# Side-chain changes in a nanobody modelled against human CLEC14A

The surface covered by the starting nanobody lay on the C-type lectin domain of human C-type lectin domain family 14 member A (CLEC14A), where several loops met the adjoining strands. It mixed acidic and polar side chains with small hydrophobic patches. All structures and binding effects described here were computed, and none was measured in a laboratory.

Target sequence: ASGACYSLHHATMKRQAAEEACILRGGALSTVRAGAELRAVLALLRAGPGPGGGSKDLLFWVALERRRSHCTLENEPLRGFSWLSSDPGGLESDTLQWVEEPQRSCTARRCAVLQATGGVEPAGWKEMRCHLRANGYLCKY

Starting nanobody (VHH, 115 residues): QVQLVESGGGLVQAGGSLRLSCAASGFAVSRVMTAWYRQAPGKEREWVAAIYPDGGITKYADSVKGRFTISRDNAKNTVYLQMNSLKPEDTAVYYCYVAPDGGYWGQGTQVTVSA

Here is the predicted structure of the unmutated complex.
Amino acid sequence: ASGACYSLHHATMKRQAAEEACILRGGALSTVRAGAELRAVLALLRAGPGPGGGSKDLLFWVALERRRSHCTLENEPLRGFSWLSSDPGGLESDTLQWVEEPQRSCTARRCAVLQATGGVEPAGWKEMRCHLRANGYLCKY
Amino acid sequence: QVQLVESGGGLVQAGGSLRLSCAASGFAVSRVMTAWYRQAPGKEREWVAAIYPDGGITKYADSVKGRFTISRDNAKNTVYLQMNSLKPEDTAVYYCYVAPDGGYWGQGTQVTVSA
């Protein structure tokens, strides 16, 4: 078994609030690495409601960001973003695809969300300014 | 402003082919995921195919794999769905979908496959 538990929350909030919400629940904002972790997260997406009314995607905060003074790396799977986690593990070749290419930047910190489009597929990463609100967030325990 | 215009639908006999087009404006199709969905009468909208910004990365629903091909022409800012070996169960309204700003949908184009 994976040994970790995950929860998906449908509540509109900024990245920092999502991080704090996961901490208050006894976990952390989640990674979504390849293998068992990805399968668990996709299962949570299937079990939840679709994109209310079927016309818009749902965006969920995850622990993916690009730090200040790090550049976009267009030829890398995570485009210069990294998972902010103390868990063992690293970049995986089987991660999800980007549904939208991040803007080129070497200056500002940028955050990312998991975008879900009607059911689970297609799903993928999207760059998002950290002060904007997403539709929810994913916690890992 | 994002606009999507689907075309290429019509009536075709089983075993035939159609090519759908999704002409886009307001963004570059090379930088966002574009997908085709379809909705048959009395059924929920279902995903058919997707093409990702990574050039040539495509994904297909099992029901169409090997028969349908998604592609794009960046110069015309257009995404295509080539549908071969069509079956009556492929009859549906086909919708183009793009990912920016939480997603945009076209108005749809009808595909009818007669036995």

Residues were numbered sequentially along each chain, without an antibody numbering scheme. Target residues are always labelled as such, and all others belong to the binder. At each step a script made changes to the best design so far, called the reference, and the variant was compared with it.

## Step 1. p.Tyr52Met and p.Ala99Glu

In the starting design, Tyr52 of CDR2 rested against target Gln97, while Ala99 of CDR3 grazed target Asp57, Val99, Gln115 and Lys126. With methionine and glutamate in their places, the variant was a far poorer predicted binder and was discarded.

It could not be placed reliably on the target, so its contacts were unknown. Glutamate may have been too large for the site and repelled by target Asp57, although the two changes were not separated.

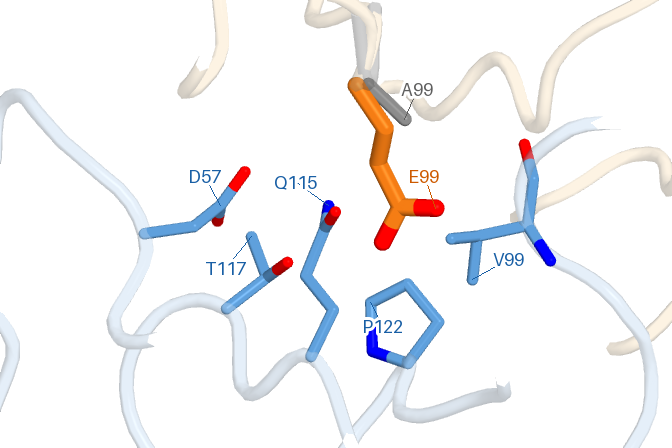
Close-up of p.Ala99Glu near target Asp57, Val99 and Gln115, with the old side chain gray, the new one orange and target residues blue. These views use one predicted model apiece and draw its polar contacts as dashes; some don't hold up in repeat predictions, and the text doesn't count them.

## Step 2. p.Tyr52Met and p.Pro100Arg

The same replacement of Tyr52, the neighbour of target Gln97, was paired with a change at Pro100, a CDR3 residue that only brushed target Glu100. Predicted binding was essentially unchanged, and the reference was retained.

Met52 lay against target Gln97 and Val99, and Arg100 formed a salt bridge with target Glu100. Methionine apparently could stand in for the aromatic ring, which made Glu99 the likelier cause of the loss in step 1. The new charge pair brought no net gain in this combination.

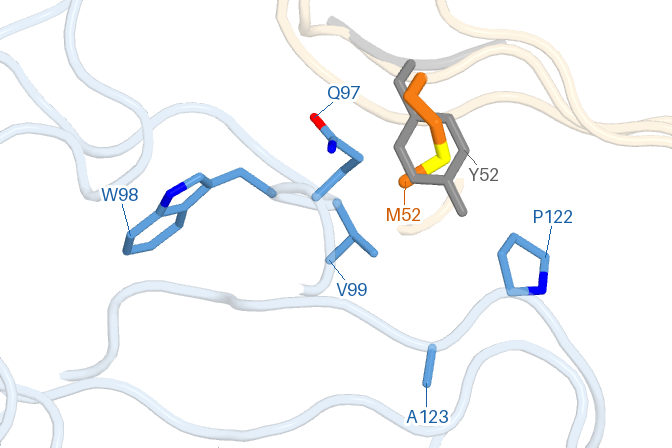
Close-up of p.Tyr52Met with target Gln97, Trp98 and Val99.

## Step 3. p.Tyr52Ser and p.Gly102Ala

Here Tyr52 gave up its ring beside target Gln97 for a short polar group. Gly102 of CDR3, in marginal contact with target Ser55, Lys56, Asp57 and Lys126, gained a methyl. The pair was predicted to diminish binding sharply and was dropped.

No dependable complex emerged. Serine was perhaps too short to cover the surface reached by tyrosine or methionine, but a contribution from Ala102 could not be excluded.

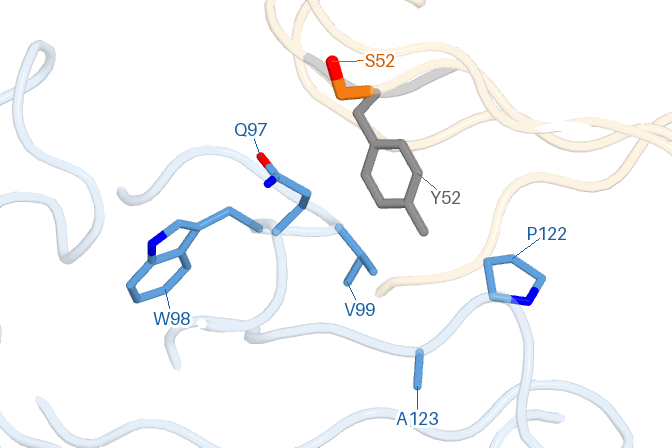
Close-up of p.Tyr52Ser with target Gln97, Val99 and Ala123.

## Step 4. p.Ala35Gly, p.Ile57Phe and p.Gly103Asn

Ala35 of CDR1 lightly touched target Pro122, Ile57 of CDR2 leaned on target Gln97, and Gly103 of CDR3 skimmed target Ser55 and Asp57. Changing all three gave a much poorer predicted binder, so the reference stood.

The binding mode became uncertain. Phenylalanine or asparagine could have crowded the interface, and glycine could have loosened the fold, but no single cause was identifiable.

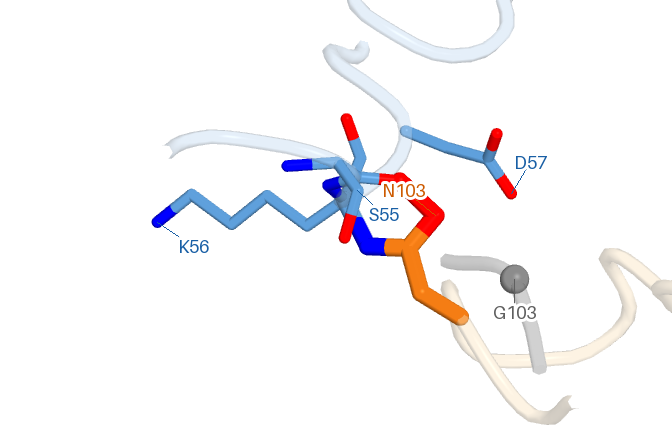
Close-up of p.Gly103Asn with target Ser55, Lys56 and Asp57.

## Step 5. p.Arg31Ser and p.Met33Leu

Both changes fell in CDR1. Arg31 lay along target Glu101, shared a backbone hydrogen bond with it, and hydrogen-bonded to the backbone of target Pro102. Met33 paired backbones with target Val99 and nestled against that residue and target Pro122. The substitutions were predicted to diminish binding greatly and were not kept.

The model gave no trustworthy placement. Serine lacked the reach and charge of arginine, and branched leucine may have fitted less well than flexible methionine. Either could have disturbed the backbone pairing.

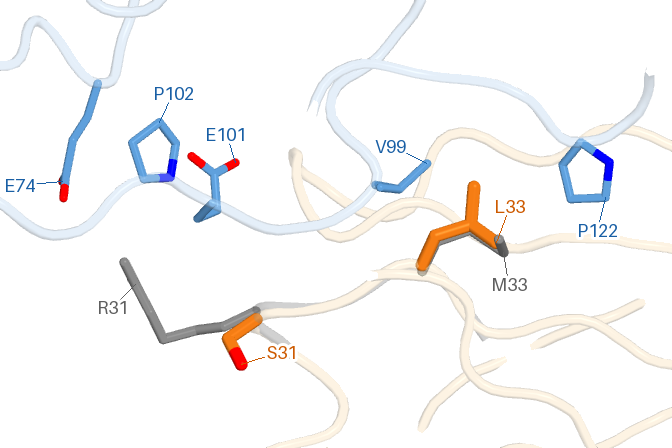
Close-up of p.Arg31Ser and p.Met33Leu with target Val99, Glu101, Pro102 and Pro122.

## Step 6. p.Arg31His and p.Gly103Arg

Histidine replaced the arginine that engaged target Glu101 and Pro102, while an arginine replaced Gly103 at the edge of target Ser55 and Asp57. This variant was a far poorer predicted binder and was set aside.

Its position on the target was unresolved. Histidine, shorter and mostly neutral, was probably a weak substitute beside an acidic loop, and position 103 may have lacked room for a large side chain.

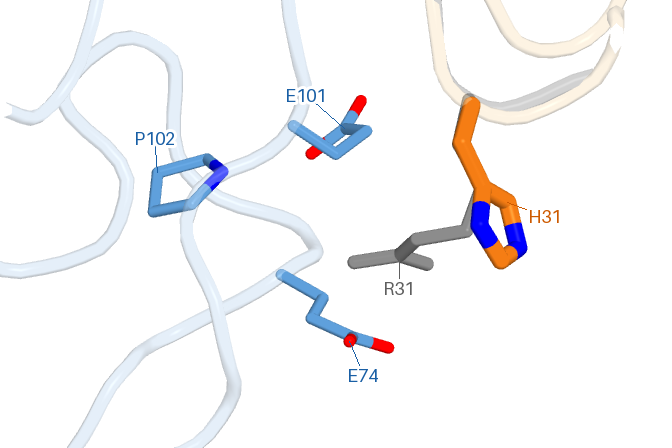
Close-up of p.Arg31His with target Glu74, Glu101 and Pro102.

## Step 7. p.Arg31Tyr and p.Asp101Tyr

Tyrosines were introduced at Arg31, the partner of target Glu101 and Pro102, and at Asp101, a CDR3 residue in slight contact with target Lys126. Together they were predicted to diminish binding severely, leaving the reference in place.

Again no credible complex was obtained. The repeated losses suggested that Arg31 mattered, although every replacement had come with another change.

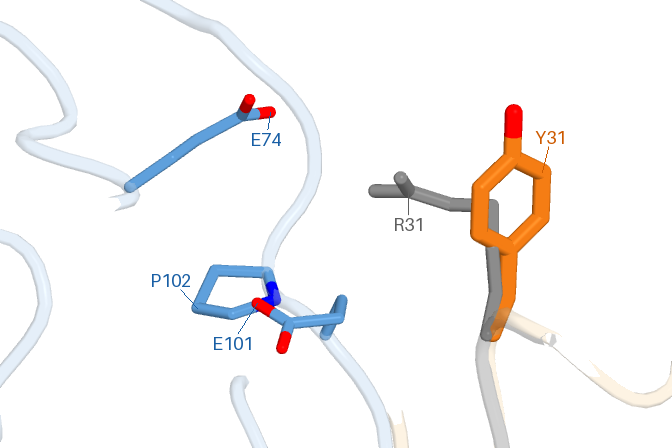
Close-up of p.Arg31Tyr with target Glu74, Glu101 and Pro102.

## Step 8. p.Pro100Lys and p.Asp101Gly

These adjacent CDR3 residues had made only glancing contacts, Pro100 with target Glu100 and Asp101 with target Lys126. The variant was a better predicted binder and became the reference.

Lys100 formed a salt bridge with target Glu100, and the backbone of Gly101 hydrogen-bonded to target Lys126. A similar salt bridge had brought no net gain in step 2, so the added loop flexibility or the removal of an acid near an acidic surface may also have helped.

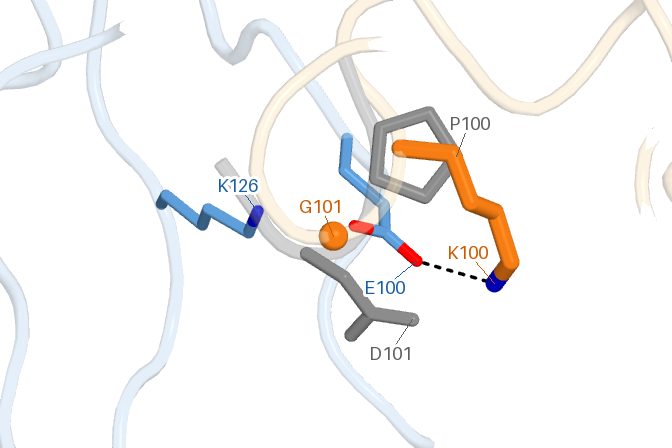
Close-up of p.Pro100Lys and p.Asp101Gly with target Glu100 and Lys126.

## Step 9. p.Pro53Ala, p.Asp54Gly and p.Ile57Val

Three CDR2 side chains were made smaller. Pro53 had sat against target Val99 and Glu101, Asp54 had formed a salt bridge with target Arg79, and Ile57 had contacted target Gln97. The combination was predicted to boost binding, and all three changes were carried forward.

Ala53 made a backbone hydrogen bond with the backbone of target Trp98 and lay against target Glu100 and Glu101. The Gly54 backbone bonded to target Glu101, Val57 stayed on target Gln97, and Arg31 gained a salt bridge with target Glu74. In CDR3, Tyr97 lost its hydrogen bond to target Thr117 and its close packing with target Asp57, and Ala99 eased away from target Val99.

Unlike proline, alanine has a backbone NH to donate, and Asp54 had been close to the like-charged target Glu101 in the starting model. A closer fit of CDR2 plausibly outweighed the lost contacts, including the bridge to target Arg79.

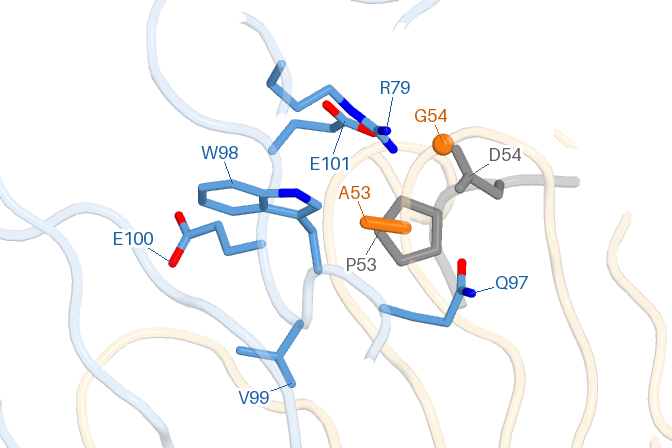
Close-up of p.Pro53Ala and p.Asp54Gly with target Arg79, Trp98, Glu100 and Glu101.

## Step 10. p.Ala28Thr and p.Ala99Gly

Ala28 of CDR1 had no persistent contact with the target, and Ala99 grazed target Val99, Glu100 and Gln115. The variant was neither a better nor a poorer predicted binder to any clear degree, and it was not adopted.

Thr28 also stayed clear of the target. The Gly99 backbone hydrogen-bonded to target Lys126, but Val32 lost contact with target Glu100, and these effects may have cancelled.

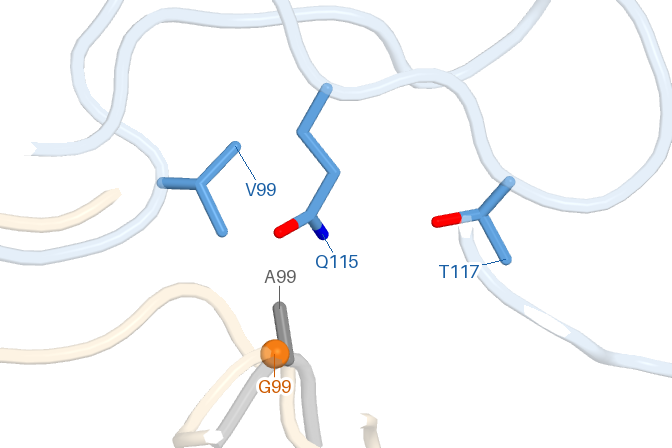
Close-up of p.Ala99Gly with target Val99, Gln115 and Thr117.

## Step 11. p.Arg31Tyr, p.Val32Asn and p.Ala53Lys

Arg31 now engaged target Glu74, Glu101 and Pro102, despite lying near the like-charged target Arg104. Val32 touched target Glu100, and Ala53 bonded to target Trp98 while resting on target Glu100 and Glu101. Replacing the three produced a much poorer predicted binder, which was rejected.

No reliable arrangement was found. Tyrosine could not have kept the salt bridge, and lysine, although complementary in charge, may have been too long for position 53.

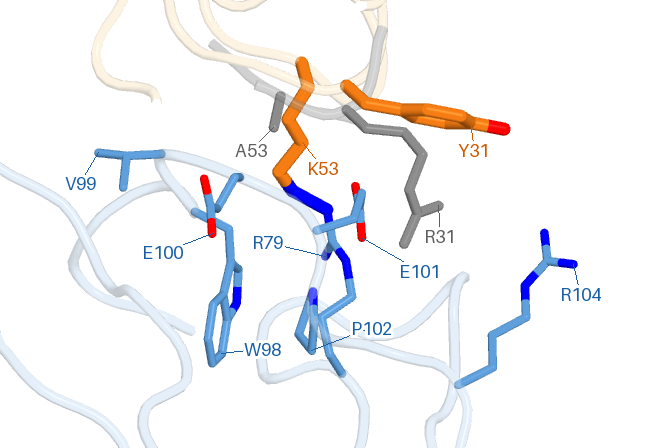
Close-up of p.Ala53Lys and p.Arg31Tyr with target Trp98, Glu100, Glu101 and Pro102.

## Step 12. p.Tyr97Phe and p.Gly101Ser

Tyr97 hydrogen-bonded to target Asp57 and leaned on target Thr117, while the Gly101 backbone bonded to target Lys126. The two changes were predicted to diminish binding, and the reference was kept.

Phe97 preserved the contact with target Thr117 but had no hydroxyl to offer target Asp57. Ser101 made no lasting contact, perhaps because it disfavored a backbone shape available to glycine. Either lost bond could have accounted for the decline.

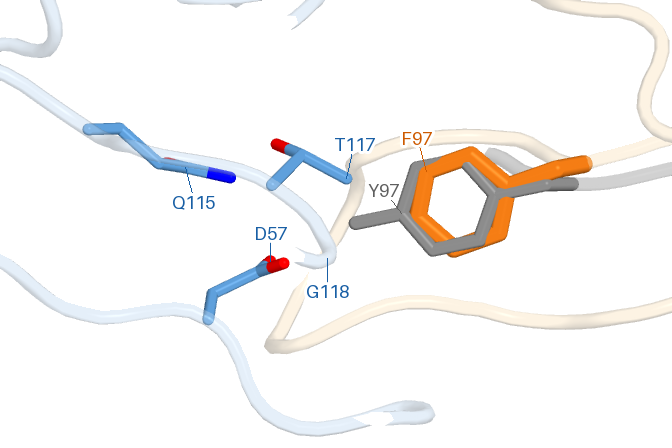
Close-up of p.Tyr97Phe with target Asp57, Gln115 and Thr117.

## Step 13. p.Met33Phe, p.Tyr52Gln and p.Gly54Pro

Met33 occupied the patch formed by target Val99 and Pro122. Tyr52 contacted target Gln97 and bonded to the backbone of target Ala123, and the Gly54 backbone bonded to target Glu101. The resulting variant was a far poorer predicted binder and went no further.

Its docking was too uncertain to interpret. Proline would have removed the backbone NH at position 54, phenylalanine may have overfilled the patch, and glutamine offered less hydrophobic surface than tyrosine or methionine.

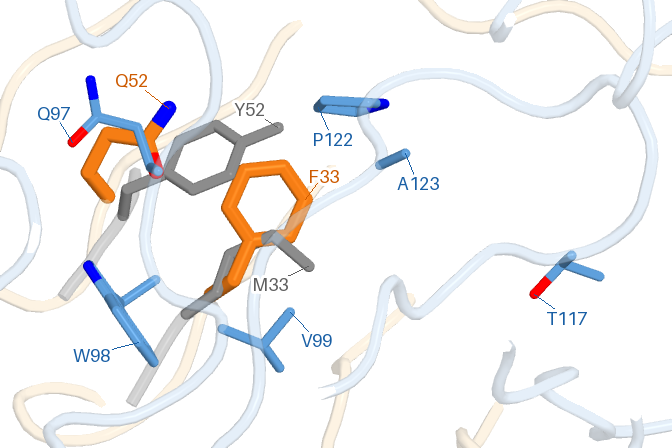
Close-up of p.Met33Phe and p.Tyr52Gln with target Gln97, Val99, Pro122 and Ala123.

## Step 14. p.Ala99Gly and p.Gly102Leu

Ala99, lightly touching target Val99, Glu100 and Gln115, was again changed to glycine. This time the accompanying change was at Gly102, on the fringe of target Lys56 and Asp57. The pair was predicted to boost binding and gave the new reference.

The Gly99 backbone bonded to target Lys126, whereas Leu102 merely brushed target Asp57. Hydrogen bonds also appeared from Tyr97 to target Gln115 and from the Gly101 backbone to target Glu100, and framework Trp105 settled against target Ser55.

Since Gly99 had brought no net gain in step 10, leucine may have helped reshape CDR3, as its own contact explained little. Its acceptance also pointed toward Ser52 as the main problem in step 3.

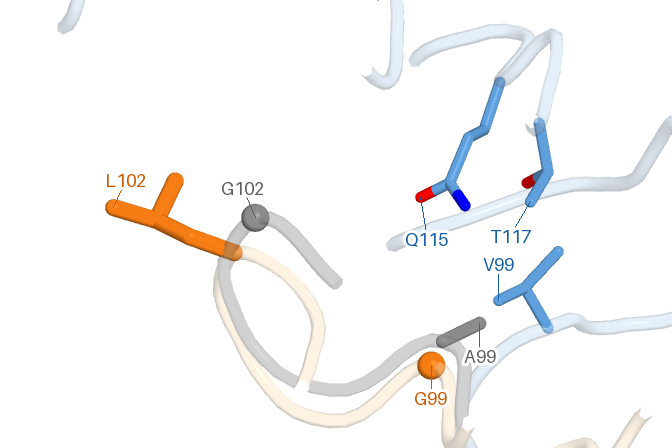
Close-up of p.Ala99Gly and p.Gly102Leu with target Val99, Gln115 and Thr117.

## Step 15. p.Ala53Leu, p.Gly99Ser and p.Gly103Tyr

Three small residues were enlarged. Ala53 had bonded to the target Trp98 backbone beside target Glu100 and Glu101, Gly99 had bonded to target Lys126, and Gly103 had skimmed target Asp57. Binding was predicted to diminish greatly, and the changes were discarded.

Leu53 spread over target Trp98 through Glu101, and Ser99 hydrogen-bonded to target Asp57 and Gln115. Tyr103 covered target Ser55 through Asp57 and bonded to the backbone of the last. However, the backbone bonds of positions 53, 54 and 99 disappeared, as did the bond from Arg31 to target Pro102. The added bulk probably displaced the loops, costing more than the new contacts supplied.

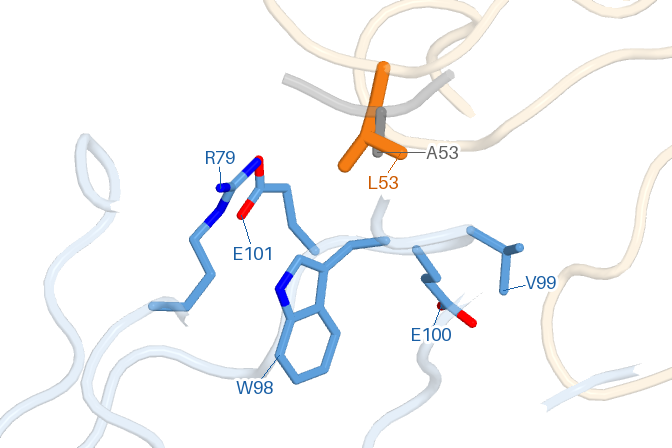
Close-up of p.Ala53Leu with target Trp98, Val99, Glu100 and Glu101.

## The final design and what the target favored

The best design was the reference from step 14, which carried p.Pro53Ala, p.Asp54Gly, p.Ile57Val, p.Ala99Gly, p.Pro100Lys, p.Asp101Gly and p.Gly102Leu. It was a far better predicted binder than the start, with a confidently modelled interface.

Final sequence: QVQLVESGGGLVQAGGSLRLSCAASGFAVSRVMTAWYRQAPGKEREWVAAIYAGGGVTKYADSVKGRFTISRDNAKNTVYLQMNSLKPEDTAVYYCYVGKGLGYWGQGTQVTVSA

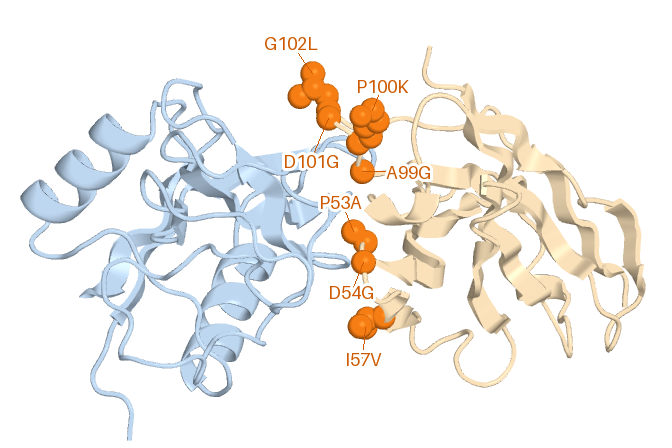
The whole final complex, with the target pale blue, the binder pale orange and side chains that differ from the start shown as orange spheres.

The predictions favored close backbone contact with the target loop from Trp98 to Glu101, made through Arg31, Met33, Ala53 and Gly54. They favored a long, positive side chain at position 31 for target Glu74, methionine at 33 against target Val99 and Pro122, and tyrosine or a sizeable hydrophobic substitute at 52 beside target Gln97. Framework Tyr37 and Trp47, with Ala50 of CDR2, held the region around target Thr117 and Pro122 but were never varied.

In CDR3, the models favored a tyrosine at 97, with its hydroxyl available to target Asp57 and Gln115, and glycines at 99 and 101 whose backbones could reach target Lys126. Lysine at 100 and leucine at 102 were compatible with this arrangement, although the Lys100 salt bridge was not among the final contacts.

The predictions argued against replacing Arg31, shortening position 52 to serine, placing an acid at 99 or proline at 54, and adding bulk at 53 or 103. Because changes always came in groups, these preferences remained inferences. Overall, the models favored small residues that let the loops form backbone hydrogen bonds with the target.